Scientist: The target is the flagellar protein FlgN from Methylococcaceae: MAEHAIGETFRQMLQGLGALEQALTAESEALAAALSDPEAIALATQRKQALVMEINGLVQSVDRQLAEQGLATGRAGVESWLAGLPADHDLRNLWQAILDLGHRCKQMNEANGLQIGLLSRRTKDALKILLGGDSISDTYGPDGGGRIASSSRTFYTA

The starting antibody Fv, numbered sequentially along each chain, is: VH: QVQLKESGPGLVAPSQSLSITCTVSGFSLGYAEINWVRQPPEKGLEWLGMIIVETYTSYNSALKSRLSITKDNSKSQVFLKMNSLQTDDTARYYCAMYEQKTGTLYWGQGTLVTVSA VL: NIMMTQSPSSLAVSAGEKVTMSCKSSQSLFSSTRKKNSLAWYQQKPGQSPKLLIYWASTRDSGVPDRFTGSGSGTDFTLTINSVQTEDLAVYYCHQSLDLMTFGGGTKLEIK

In silico complex, binder last:
Amino acid sequence: MAEHAIGETFRQMLQGLGALEQALTAESEALAAALSDPEAIALATQRKQALVMEINGLVQSVDRQLAEQGLATGRAGVESWLAGLPADHDLRNLWQAILDLGHRCKQMNEANGLQIGLLSRRTKDALKILLGGDSISDTYGPDGGGRIASSSRTFYTA
Amino acid sequence: QVQLKESGPGLVAPSQSLSITCTVSGFSLGYAEINWVRQPPEKGLEWLGMIIVETYTSYNSALKSRLSITKDNSKSQVFLKMNSLQTDDTARYYCAMYEQKTGTLYWGQGTLVTVSA
Amino acid sequence: NIMMTQSPSSLAVSAGEKVTMSCKSSQSLFSSTRKKNSLAWYQQKPGQSPKLLIYWASTRDSGVPDRFTGSGSGTDFTLTINSVQTEDLAVYYCHQSLDLMTFGGGTKLEIK
């Protein structure tokens, strides 16, 4: 039945987001450590990235299930589908828990991203002092442009 | 390693309430799904209910009016309460973690609860 | 609520014999999201908690001997023990996790 299939996917999404919250917490703790541990940061970021891919797959699964029923995809489609259920149906509570945790994960990821950006800027500034203003060959060349540290590429825009 | 341990009263008088605590270790309780199952002596397994978050619980429809499942993530504990006990509520009560990868339960040892005058 | 019916309720066989037990559900256990049947088999020896044997209808859990075989799909499932050993004395339960959870009534296996 479509109801239990969507419900199964919602439970997986909630638990996946719970794991993502744990990975974001580990990333935040590694960033706050008195002596930054690049290996701990990288590990937490890699796990975060894997969980984002898993959650995106679950979102795509929900979208396929909505499309099979002739509904719009995305949040609007989910909320349209939920509107057809009884007002006290527990899937409404499960969906709200998903939204709340997703918002929390988004806020944590943005905070971690700002902190990673600050650490990268400090590193870039220190290298400029050591090297007399010259930059690394890949991006420094004639344009002198640097990019925000490669760690900013590991953040997702959930 | 994942562990779940049930702690209950052992003996309870009829018409009283049962309270059982499930203490977990080896995983973060957080958003884990914890299920309660009971088994009367020499009988089969009966699912009682589950909790993921405070706002999302589900119960066996036949027992729903008597059951309450809550949790405290900071203590790594899940609580089962059952009201209005009768002698046929005598059973071994298990807590179990739902494992997403397999769709199966990882079981505690269970705690025997006897309902007797 | 998905009902689960196991048969037989009990059976006795000699060591070395093949045992087959059935589990039937009131509706299909196929999960379209997982592309698998949400059916598990547990072994419960006297005085012990249930132990997982088979998940997704036919996948053996780690460490489970290959004499245990799960098969079936939809509403009809079978646990087979190809050459029963004395340590296989137990009650066997099927379990659905597609919609909440339901257990079968169990099949008690005795060794003559």

Colleague: All structures and binding changes here come from a model's prediction of each variant's interface, not from measurement.

Scientist: What does valine in place of heavy Ile52, in CDR-H2, do?

Colleague: Computed binding is about level, so the starting design remains the current lead. Isoleucine rests against target Arg11 and Leu14, while the shorter valine keeps only Leu14. Heavy Tyr98 picks up Arg11, which may compensate.

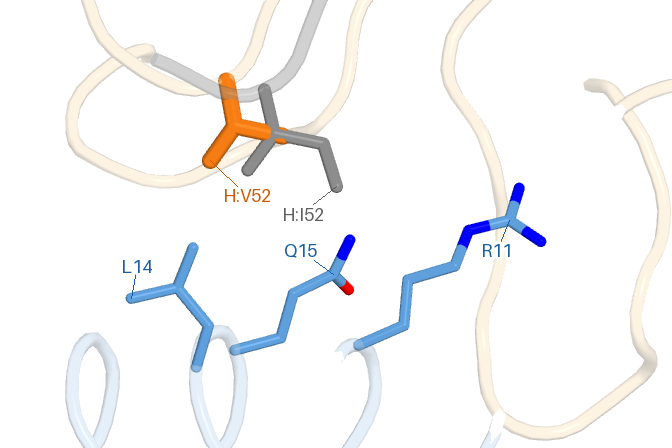
Valine in place of heavy Ile52 near target Arg11, Leu14 and Gln15, with the old side chain gray, the new orange and the target blue. In every panel, a dashed line is a polar contact in that particular model; a bond that most other predictions lack is treated as absent in the text.

Scientist: And leucine in place of heavy Tyr31, in CDR-H1?

Colleague: Computed binding goes down sharply. Tyrosine lies against target Leu14, Gly18 and Leu101. Leucine may cover that surface less well, but the variant has no reliable placement to show why.

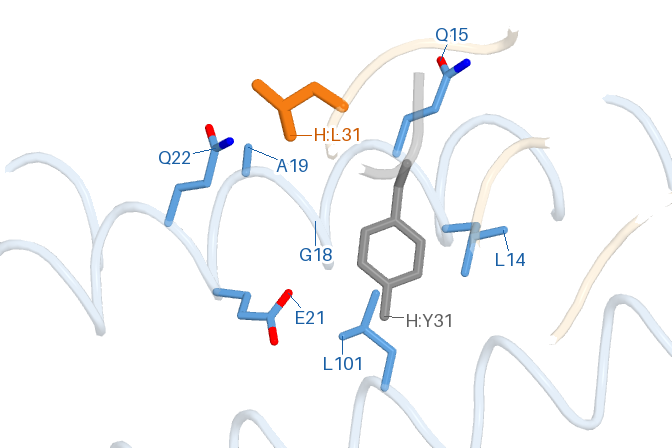
Leucine in place of heavy Tyr31, near target Leu14, Gly18 and Leu101.

Scientist: What about arginine in place of heavy Tyr56, in CDR-H2?

Colleague: It is predicted to destabilize the complex greatly. The ring contacts target Asp90 and Leu94, and a flexible, charged side chain probably replaces that packing poorly, despite the nearby acid. Arginine's own contacts are uncertain.

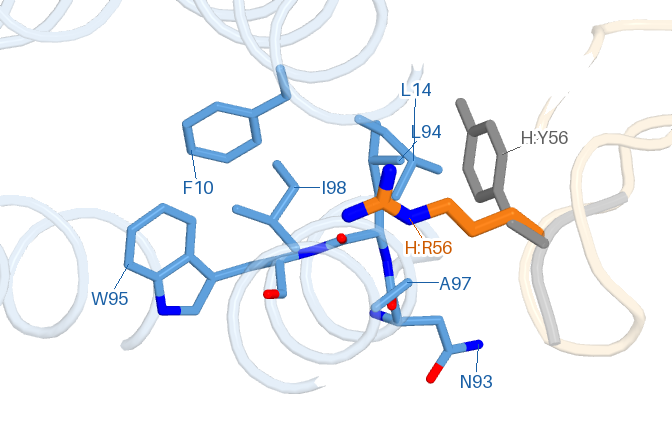
Arginine in place of heavy Tyr56, overlaid on the earlier pose near target Leu14, Asn93 and Leu94.

Scientist: Suppose we put alanine in place of heavy Val53, aspartate in place of heavy Ser58, glycine in place of light Ser32 and threonine in place of light Ser38?

Colleague: That design underperforms badly in silico, with no dependable pose. Heavy Ser58 hydrogen-bonds to target Asp90, so aspartate there could be repelled, though the substitutions cannot be judged separately.

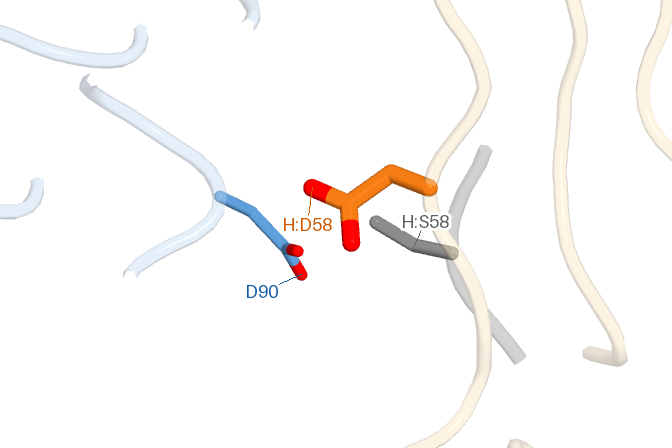
Aspartate in place of heavy Ser58, beside target Asp90.

Scientist: How does lysine in place of heavy Glu54, in CDR-H2, fare?

Colleague: Computed binding goes up, and this becomes the current lead. Neither residue touches the target consistently, so direct contacts don't explain it. Elsewhere, heavy Tyr31 shifts from target Leu14 and Leu101 to Ala19 and Gln22, and heavy Tyr56 takes up Leu14.

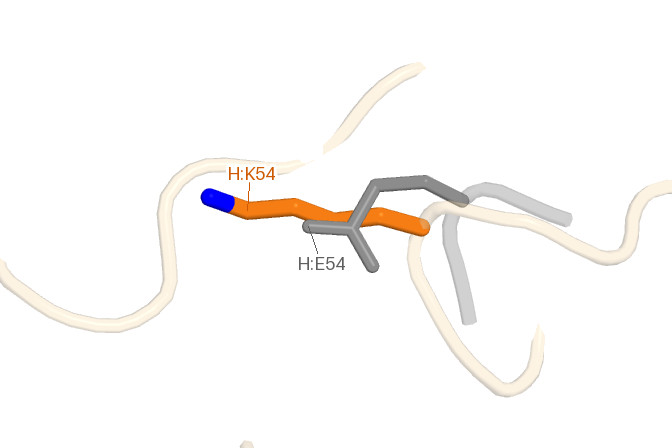
Lysine in place of heavy Glu54, with the old binder overlaid on the new pose.

Scientist: What of glycine in place of both heavy Ser28 and light Ser28, valine in place of heavy Tyr56 and leucine in place of heavy Thr57?

Colleague: The predicted effect is negative. Heavy Tyr56 spans target Leu14, Asp90, Asn93, Leu94 and Ala97, whereas valine reaches only Leu94. Heavy Ser28's hydrogen bond to target Gln22 also goes, and heavy Tyr31 slips back. Any of these could contribute.

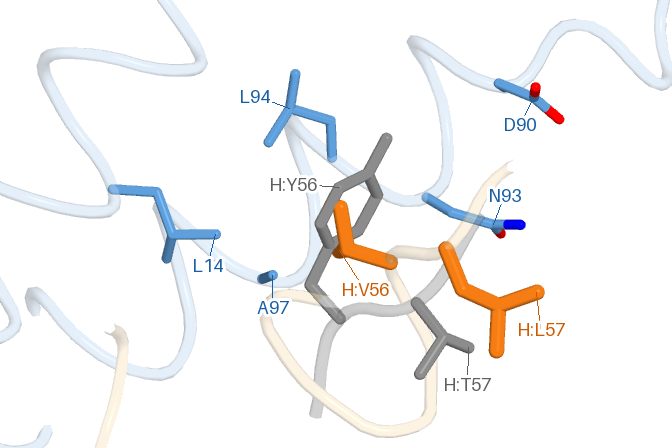
Valine and leucine in place of heavy Tyr56 and Thr57, near target Asp90 and Leu94.

Scientist: Take the heavy chain alone, with tyrosine in place of Ser28, leucine in place of Ile52, phenylalanine in place of Tyr56 and phenylalanine in place of Leu105.

Colleague: It is comparable by the score, and the current lead stays. Leucine preserves isoleucine's contacts with target Arg11, Leu14 and Gln15. Heavy Phe56 loses the hydrogen bond to target Asp90 but keeps much of the ring's packing. Heavy Tyr28 leans on target Gln22, and a new salt bridge from light Asp99 to target Arg11 may offset the losses.

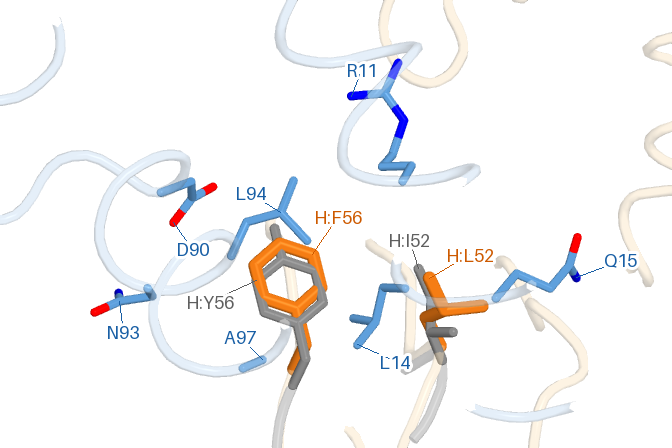
Phenylalanine and leucine in place of heavy Tyr56 and Ile52, near target Arg11, Leu14 and Leu94.

Scientist: And tyrosine in place of light Asp99, in CDR-L3?

Colleague: It is far inferior by the score. Both residues sit against target His4, so the local contact doesn't explain the drop. Heavy Tyr31 returns to target Leu14 and Leu101 and loses its backbone hydrogen bond with Gln15, suggesting a wider rearrangement.

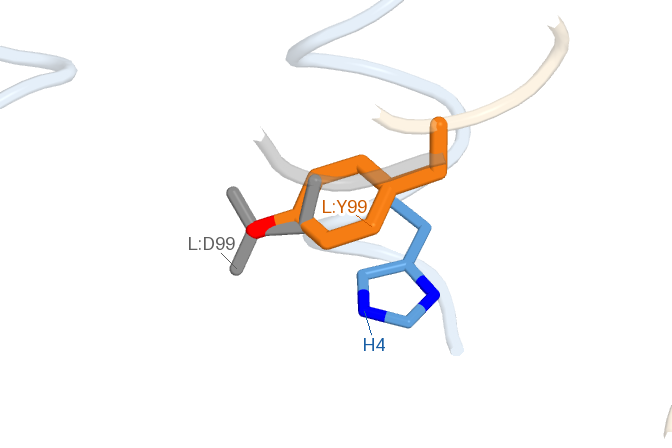
Tyrosine in place of light Asp99, beside target His4.

Scientist: What about serine in place of heavy Gly30, asparagine in place of heavy Gln100, serine in place of light Thr33 and aspartate in place of light Asn37?

Colleague: This design outperforms in silico and becomes the current lead. Heavy Ser30 adds a hydrogen bond to target Gln22. Light Ser33 gives up threonine's packing against target Ala5 but bonds to Gln12 as well as Glu8. Heavy Asn100 loses the bond to target Gln15, and light Asp37 makes no lasting contact. Heavy Glu33 also gains a salt bridge with target Arg11. The added polar contacts plausibly help, but the credit belongs to the set.

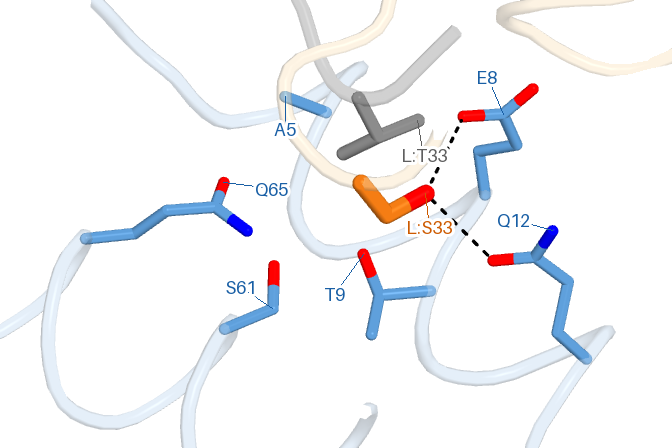
Serine in place of light Thr33, near target Ala5, Glu8 and Gln12.

Scientist: How about glycine in place of heavy Tyr31 with, on the light chain, proline in place of Ser31, lysine in place of Arg34 and phenylalanine in place of Asp99?

Colleague: Computed binding hardly moves, so none is kept. Lysine preserves the salt bridge to target Glu8, and phenylalanine still meets His4. Glycine gives up the ring's packing and proline a hydrogen bond to Glu8, and the contacts don't show why the design tolerates this.

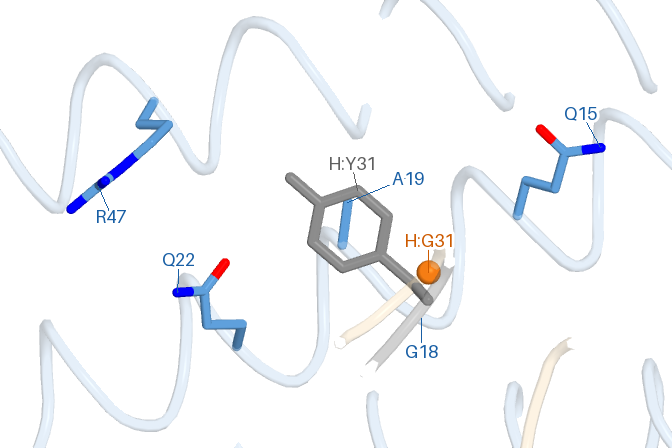
Glycine in place of heavy Tyr31, near target Gly18, Ala19 and Gln22.

Scientist: What does lysine in place of heavy Thr55, in CDR-H2, do?

Colleague: Computed binding goes down. Threonine only grazes target Ala97, while lysine gains packing and a backbone hydrogen bond with Asn93. However, heavy Ile52 loses target Gln15, heavy Val53 loses Leu14, and heavy Tyr31 moves toward Leu14 and Leu101. Those shifts may outweigh the local gain.

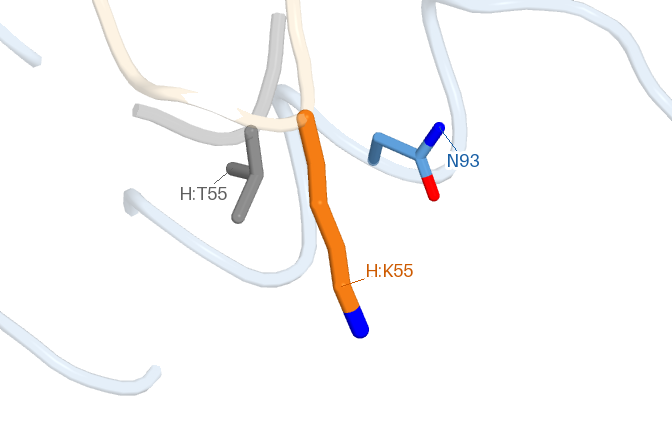
Lysine in place of heavy Thr55 near target Asn93, with the old binder overlaid on the new pose.

Scientist: And phenylalanine in place of heavy Tyr31, proline in place of heavy Tyr56, phenylalanine in place of heavy Thr57 and tryptophan in place of light Ser33?

Colleague: The predicted effect is strongly negative, and the pose is unresolved. Proline removes the ring covering target Leu14 and Leu94, while tryptophan may crowd the site where serine bonds to Glu8 and Gln12. Neither cause is isolated.

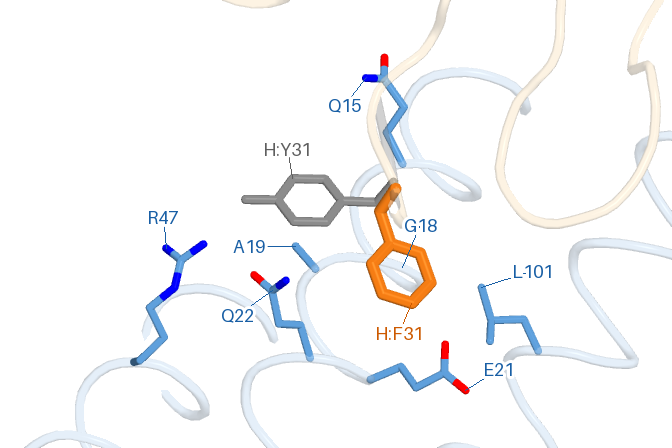
Phenylalanine in place of heavy Tyr31, overlaid on the earlier pose near target Gly18, Ala19 and Gln22.

Scientist: Consider serine in place of heavy Ile52, aspartate in place of heavy Tyr98, alanine in place of light Ser31 and valine in place of light Ser97.

Colleague: Together they are predicted to destabilize the complex severely, leaving no trustworthy arrangement. Serine lacks isoleucine's bulk against target Arg11, Leu14 and Gln15, and alanine lacks the hydroxyl for Glu8. Both are plausible contributors.

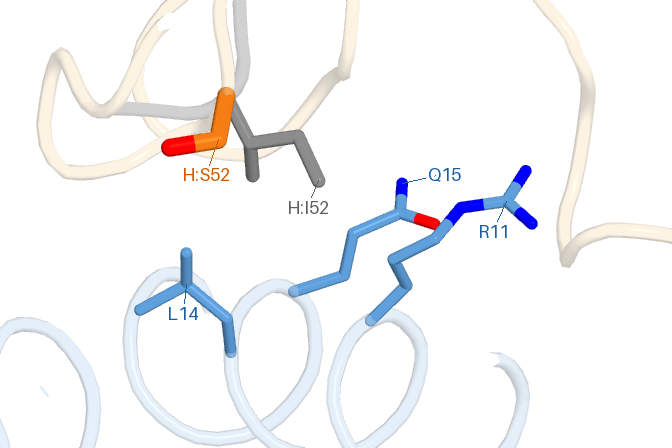
Serine in place of heavy Ile52, overlaid on the earlier pose near target Arg11, Leu14 and Gln15.

Scientist: What about isoleucine in place of heavy Tyr31, phenylalanine in place of heavy Tyr56, asparagine in place of heavy Tyr98 and glutamine in place of light Lys35?

Colleague: It roughly matches the current lead in silico and doesn't replace it. Isoleucine keeps the backbone bond with target Gln15 and the packing against Gly18 and Ala19, while phenylalanine retains Asn93 and Leu94. Heavy Lys54 pairs with target Glu21 but also nears the positive Arg104, effects that may cancel.

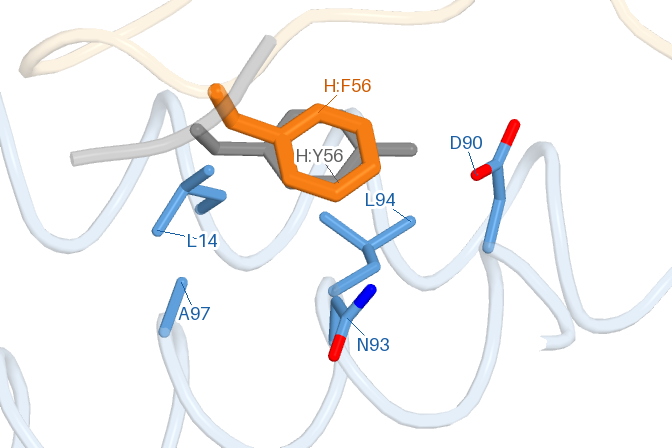
Phenylalanine in place of heavy Tyr56, near target Asp90, Asn93 and Leu94.

Scientist: Which design comes out best overall?

Colleague: The one carrying heavy Ser30, Lys54 and Asn100 with light Ser33 and Asp37, which is superior to the start by the score: VH: QVQLKESGPGLVAPSQSLSITCTVSGFSLSYAEINWVRQPPEKGLEWLGMIIVKTYTSYNSALKSRLSITKDNSKSQVFLKMNSLQTDDTARYYCAMYENKTGTLYWGQGTLVTVSA VL: NIMMTQSPSSLAVSAGEKVTMSCKSSQSLFSSSRKKDSLAWYQQKPGQSPKLLIYWASTRDSGVPDRFTGSGSGTDFTLTINSVQTEDLAVYYCHQSLDLMTFGGGTKLEIK

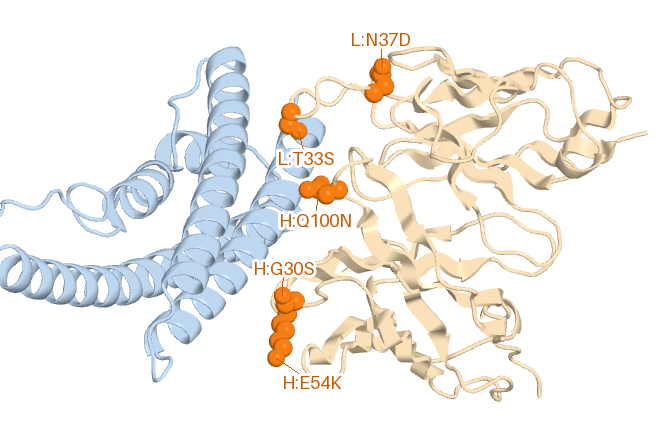
The final complex, with the target pale blue, the binder pale orange and the substituted side chains as orange spheres.

Scientist: So what does this target want from a binder?

Colleague: The predictions favor an aromatic ring at heavy 56 against target Leu94, and a branched hydrophobic residue at heavy 52 near target Leu14. Around these, they favor small hydrogen-bonding side chains: heavy Ser28 and Ser30 for target Gln22, heavy Ser58 for target Asp90, and light Ser31 and Ser33 for target Glu8, which also pairs with a positive charge at light 34. Lysine is preferred to glutamate at heavy 54.

They disfavor losing the ring at heavy 56 and, as single substitutions, lysine at heavy 55, leucine at heavy 31 and tyrosine at light 99. Context seems to matter at those last two positions, since some combinations tolerate glycine or isoleucine at heavy 31 and phenylalanine at light 99.